# Reading a minibinder's interface with a response regulator

The target was a response regulator transcription factor from Alphaproteobacteria.

Target sequence: MKQTATRNGNRILIVDDDDDFRQILSQQMQLHEGFVATQVATAADALRESRNNSYDFIILDVGLPDMDGREACRVMRRNGVTTPIIMLTGADTEVDTILGLDSGANDYVTKPFRIEVLLARIRALDH

Starting minibinder sequence: PPRRLSLAEIRRRFRDVIFLLPPEFGDPEDIVEEAMAQVEGGDSRTRYRLRRAFMEFLFERFLEAARR

All structures and binding effects described here came from computational prediction, not from measurement.

## Helix 3 and the residues it faces

All told, the F59Y mutant was predicted to bind about as well as the starting design, which remained the current lead. On binder helix 3, F59 rested against target Q23, I24 and Q27. Tyrosine kept Q23 and I24 but let go of Q27, suggesting that the ring could carry a hydroxyl at little cost.

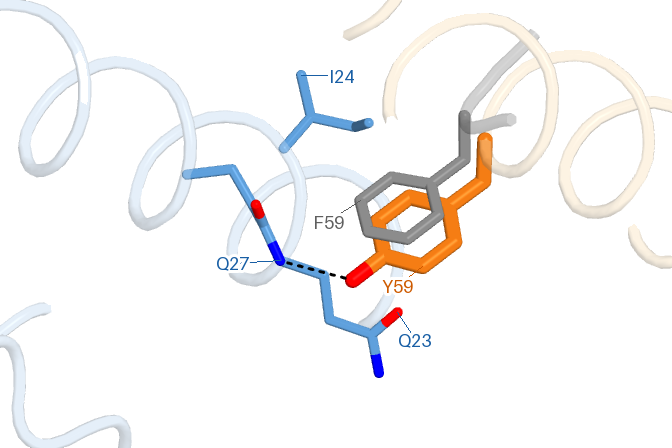
F59Y beside target Q23, I24 and Q27, with the old side chain in gray, the new one in orange and target residues in blue. Throughout, dashed lines are the polar contacts of just the one model drawn; some don't hold up in repeat predictions, and the text doesn't count them.

The predicted change in binding for R51D was essentially nil. R51, also on helix 3, formed salt bridges with target D18 and D20, whereas aspartate made no lasting contact. Those bridges apparently added little, as can happen when charged groups must give up water to pair.

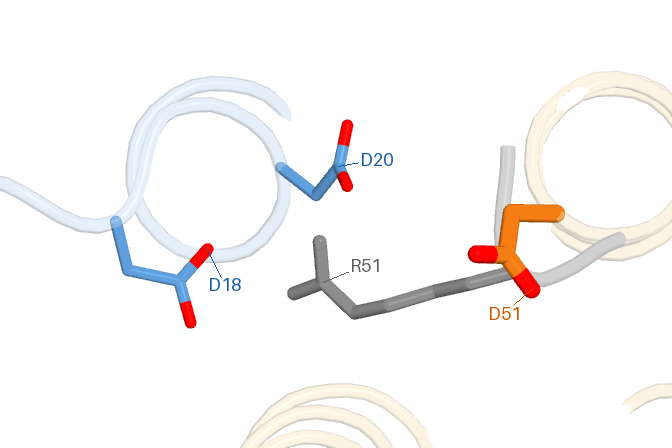
R51D with target D18 and D20.

## Helix 1 and the N-terminal loop

As I read the prediction, F19N was a non-event for binding. Asparagine lay against target P112 just as the helix 1 phenylalanine had, so that contact did not seem to need a ring. Elsewhere, binder R3 picked up a salt bridge with target D17.

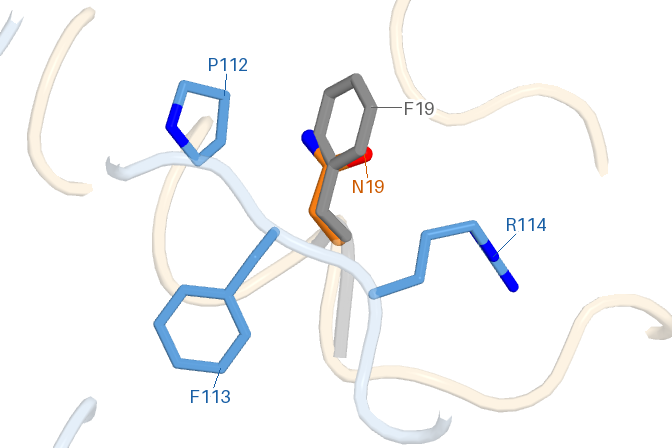
F19N near target P112, F113 and R114.

In this binder, R3K did not appreciably alter modelled binding. Neither arginine nor lysine engaged the target steadily from this loop position, and the swap preserved the positive charge. The starting design was still the current lead.

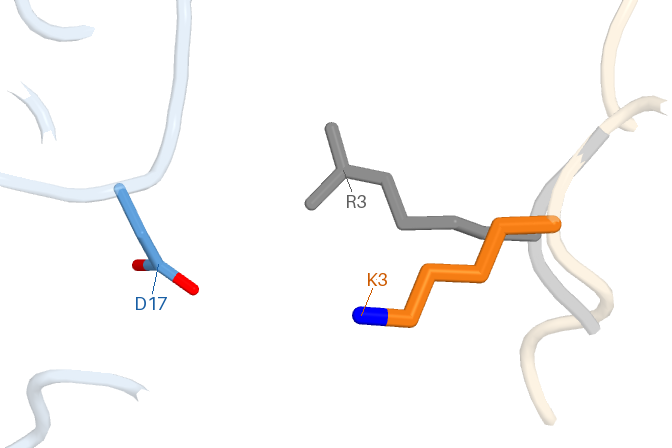
R3K with target D17.

## Around the target's acidic patch and F21

Basically, R52Y pushed predicted binding sharply downward. R52 on helix 3 had formed a salt bridge with target D20, and with tyrosine there the binder could not be placed reliably on the target. This charge pair probably mattered more than those of binder R51, although a poor fit of the ring could also have contributed.

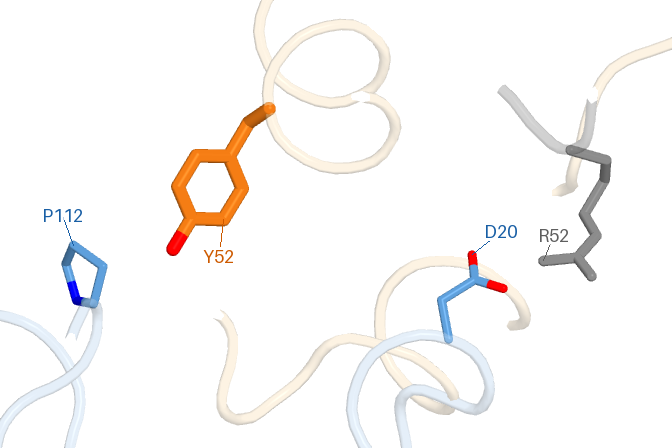
R52Y laid onto the earlier design's pose, with target D20 and P112.

Overall, the D16N mutant was predicted to bind more strongly, and it became the current lead. On helix 1, D16 touched target F21 and K111 and formed a salt bridge with the lysine. Asparagine kept the packing without the bridge. The contacts alone did not explain the gain, but a neutral amide may be easier than a carboxylate to shelter beside a hydrophobic ring.

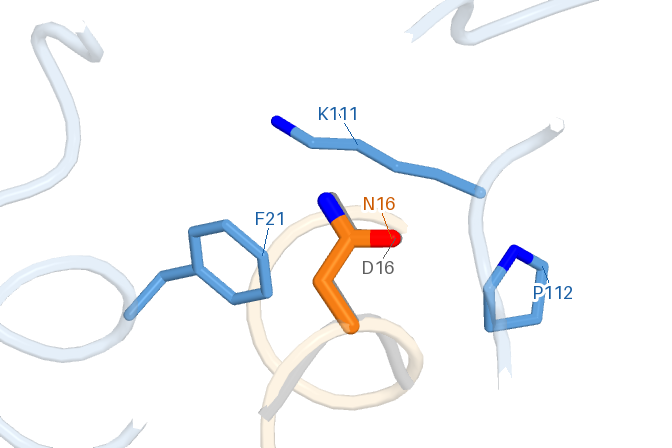
D16N among target F21, K111 and P112.

For R13A, the computed change in binding was a decrease. R13 on helix 1 had paired with target D17 and lain against D18, while alanine only grazed D18. A methyl group presumably offered neither the reach nor the positive charge that suited this acidic stretch.

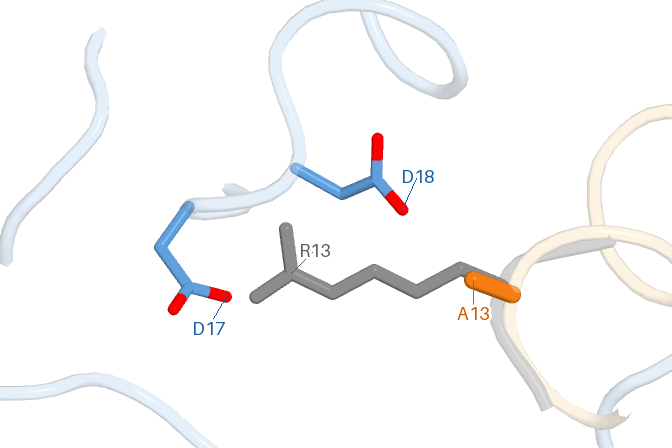
R13A beside target D17 and D18.

The way I see it, V17Q was a large loss for predicted binding. In the current lead, this helix 1 valine nestled against target D20 and F21, but the mutant yielded no dependable arrangement of the complex. Glutamine was probably too long or too polar for a spot that accommodated a compact hydrophobic group.

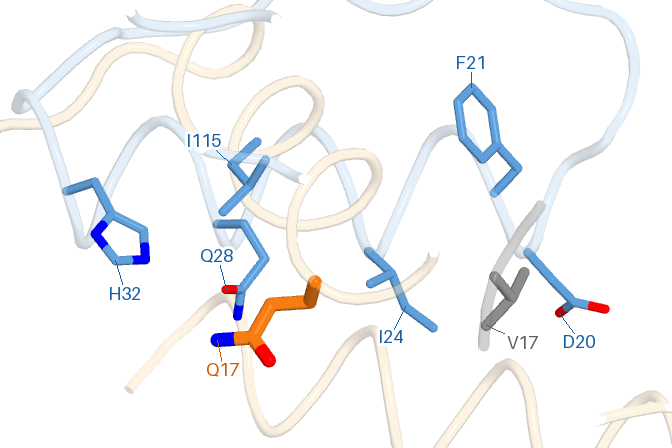
V17Q overlaid on the earlier design's pose, with target residues including D20, F21 and I24.

In this binder, R51Y greatly boosted predicted binding, and it joined D16N in the current lead. The arginine, by then bridging only to target D20, gave way to a tyrosine that hydrogen-bonded to the same residue. Meanwhile, binder R13 lost its salt bridge with target D17, and binder V17 lost contact with target D20. Since aspartate had also been tolerated at position 51, positive charge seemed dispensable there. The gain may have come from a rigid ring holding a hydroxyl within reach of the carboxylate.

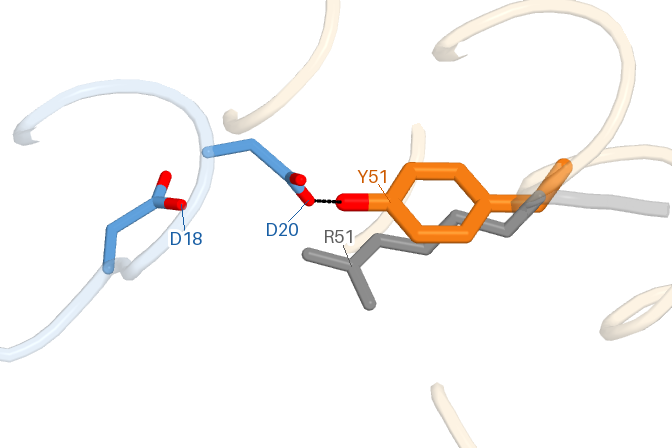
R51Y with target D18 and D20.

## The hydrophobic face and the binder's C-terminal end

In essence, A66V moved predicted binding neither up nor down, and it was not kept. Both side chains met target L31 from near the end of helix 3. Elsewhere, binder L20 gained target I24 and L25, and binder V17 traded target I24 for D20. Binder R13 left target D18, and Y51 lost its hydrogen bond, a hint that this bond was not the tyrosine's whole contribution.

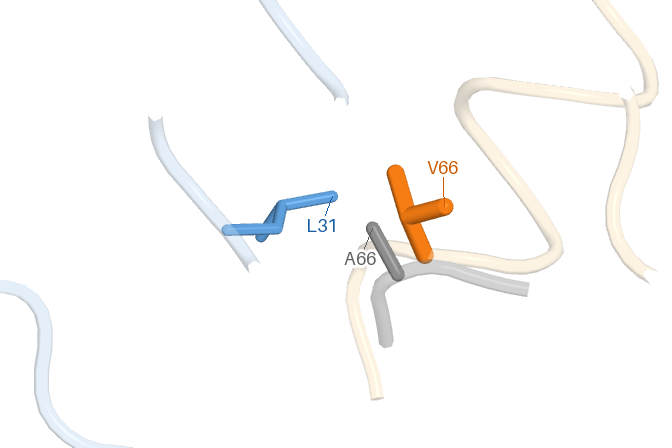
A66V next to target L31.

All told, the L20A mutant was expected to bind far more weakly. From helix 1, L20 reached into a hydrophobic cluster made of target F21, F113 and I115. With alanine, the binder's placement became uncertain, plausibly because so short a side chain left that site unfilled.

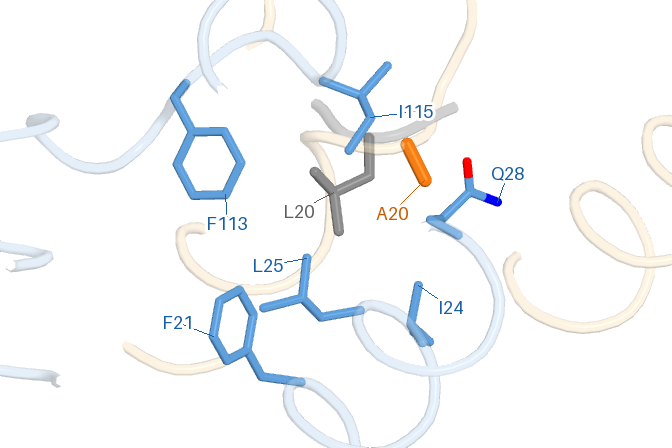
L20A with target F21, I24, L25, Q28, F113 and I115.

The modelled effect of A65H on binding was negligible, leaving the current lead in place. Neither residue at this helix 3 position made persistent contact with the target. Other contacts shifted to no net effect: binder V17 gained target D20 and binder L20 gained target I24 and L25, while binder R13 lost target D18 and Y51 lost its hydrogen bond.

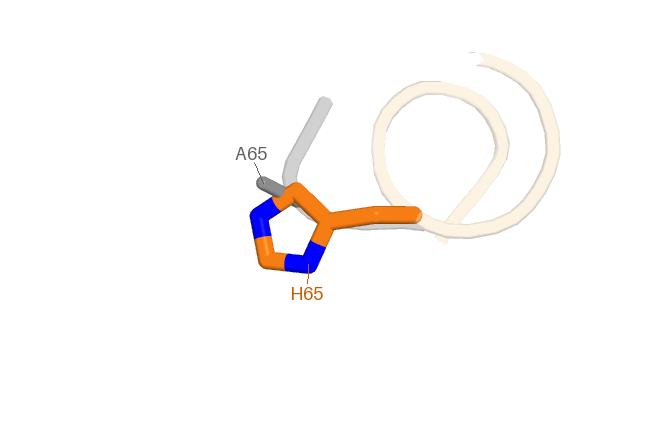
A65H, with no target residue close enough to be drawn.

To my reading, L20W was a major predicted loss for binding. Tryptophan kept the leucine's partners, added target I24, L25, Q28 and R114, and hydrogen-bonded to the backbone of target F113. Binder R13 also gained a salt bridge with target D18, while binder F62 lost target Q28. The longer contact list did not account for the result. Perhaps the bulky indole crowded a site that alanine had underfilled.

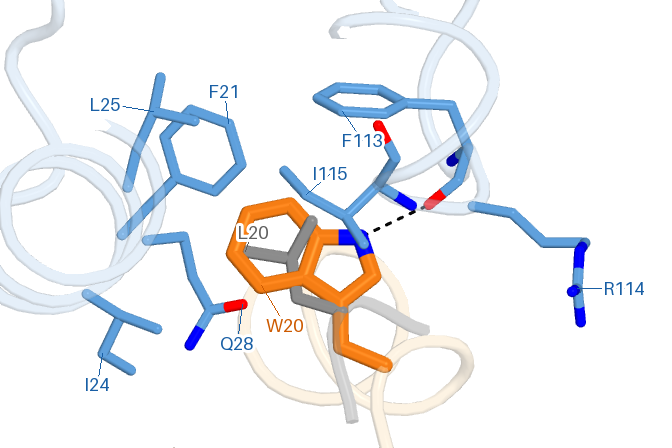
L20W amid target F21, I24, L25, Q28, F113, R114 and I115.

In this binder, F62M reduced computed binding. Methionine met target I24 and Q28 from helix 3, as phenylalanine had. Binder V17 even gained target D20, and binder L20 gained target I24 and L25, so the contacts left the decline unexplained. A flat, rigid ring may cover this target helix better than a flexible chain does.

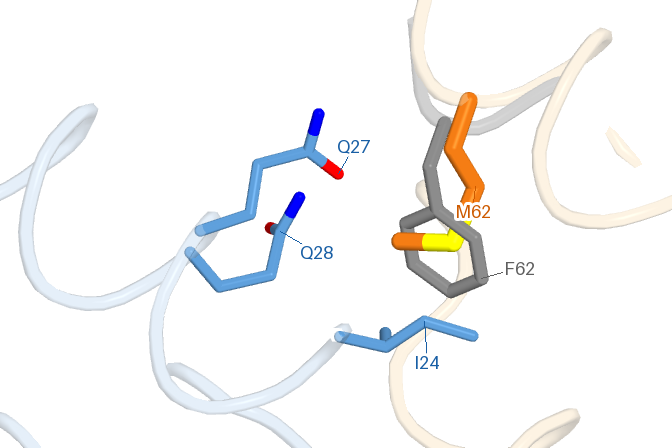
F62M beside target I24, Q27 and Q28.

Basically, R68S left predicted binding where it was, and it was not carried forward. Neither arginine nor serine held on to the target from the binder's C-terminal tail, which probably explained why losing the charge mattered so little.

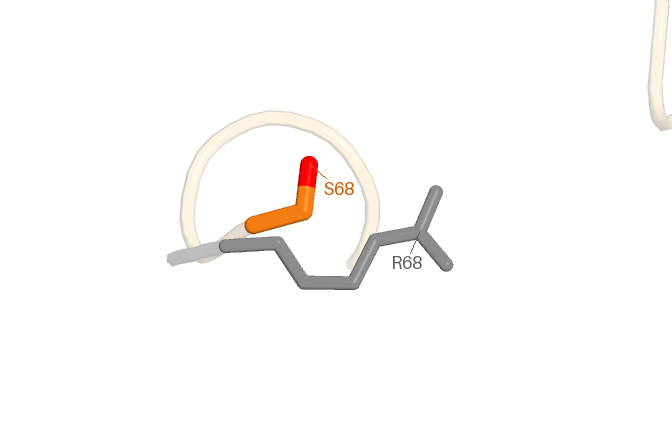
R68S, with no target residue near enough to show.

On the whole, the L20D mutant was predicted to bind much more weakly. Where leucine had settled against target F21, F113 and I115, aspartate gave no trustworthy bound structure. Burying a charge among nonpolar groups is costly, and together with the alanine and tryptophan mutants, this suggested that both size and hydrophobicity mattered.

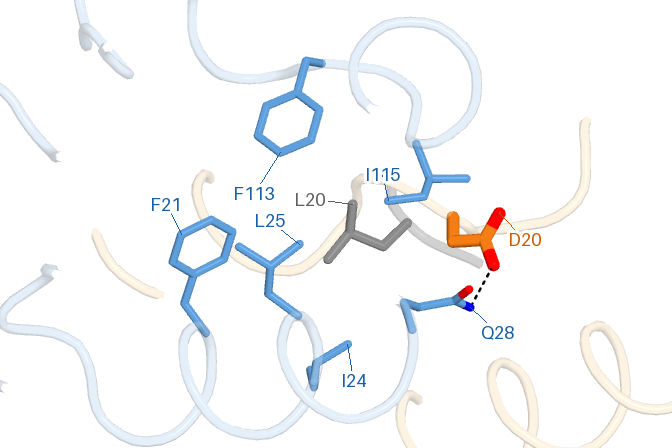
L20D with target F21, I24, L25, Q28, F113 and I115.

## Side chains facing target D18 and D20

For Y51N, the predicted change in binding was a steep decrease. The tyrosine's hydrogen bond to target D20 dwindled to a glancing contact, although binder V17 gained target D20 and binder L20 gained target I24. Asparagine can donate hydrogen bonds too, but it likely lacked the reach and broad surface of tyrosine.

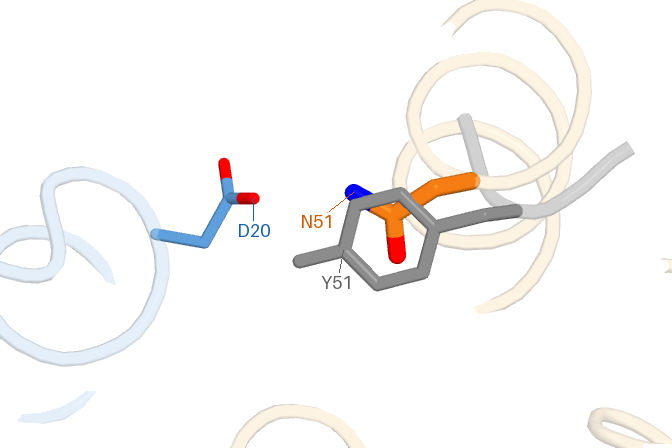
Y51N beside target D20.

As I see it, M55R was a heavy loss for modelled binding. M55 on helix 3 lay against target D20, and arginine kept that contact while adding a salt bridge. However, binder R52 lost its own bridge to that aspartate, so the new arginine may have displaced a better-placed partner. Added packing of binder V17 on target D20 and binder L20 on target I24 did not compensate.

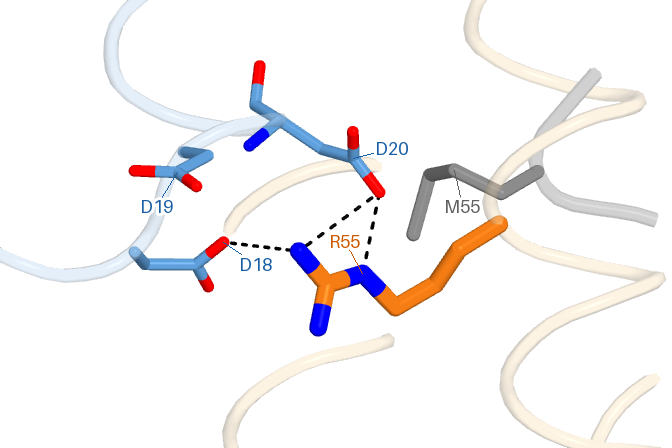
M55R near target D18, D19 and D20.

In this binder, R13H strongly reduced expected binding. The arginine's packing on target D18 was replaced by a hydrogen bond from histidine. Binder V17 exchanged target I24 for D20, and binder L20 gained target I24 and L25. These shifts offered no clear cause, but histidine is shorter than arginine and mostly neutral. As with alanine, the loss of a long, positive side chain near the target's aspartates may have been responsible.

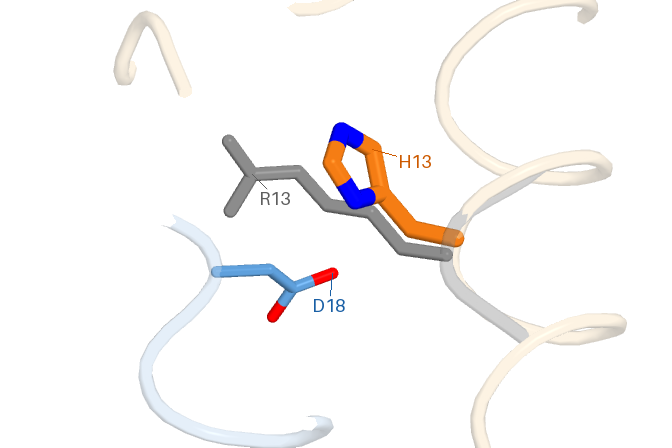
R13H next to target D18.

## The interface as a whole

The best design overall was D16N+R51Y. It was predicted to bind far more strongly than the starting design, and its interface was modelled with confidence.

Final minibinder sequence: PPRRLSLAEIRRRFRNVIFLLPPEFGDPEDIVEEAMAQVEGGDSRTRYRLYRAFMEFLFERFLEAARR

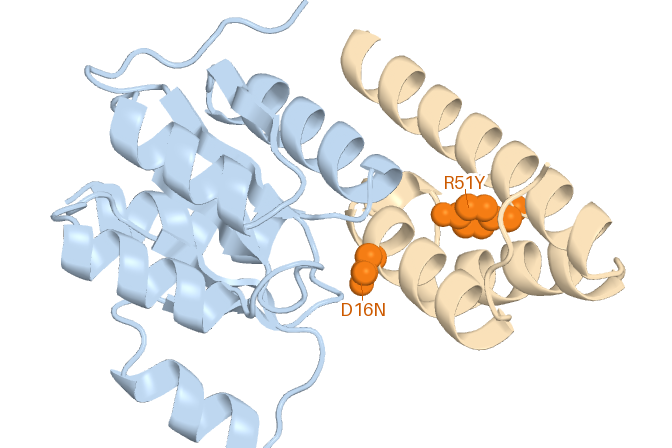
The final complex, with the target in pale blue, the binder in pale orange and the D16N+R51Y side chains as orange spheres.

Against the target's hydrophobic face, the predictions favored closely fitting nonpolar side chains on the binder: a compact V17 against target F21 and I24, a medium-sized L20 among target F21, F113 and I115, and an aromatic F62 over target I24 and Q28. Beside target F21 and K111, they preferred neutral asparagine to aspartate at binder position 16.

At the acidic patch, they favored binder R13 near target D18 and a mixed set of binder residues around target D20: Y51 with its ring and hydroxyl, R52 with its charge, and M55 for uncharged packing. Binder positions 3, 19, 59, 65, 66 and 68 each tolerated the one substitution tried, without benefit.

The predictions argued against a tiny, oversized or acidic residue at binder position 20, a longer polar one at 17, and a flexible replacement for the ring at 62. They also disfavored giving up the arginines at 13 or 52, shortening Y51, or adding a competing positive charge at 55, even when a mutation brought a new hydrogen bond or salt bridge.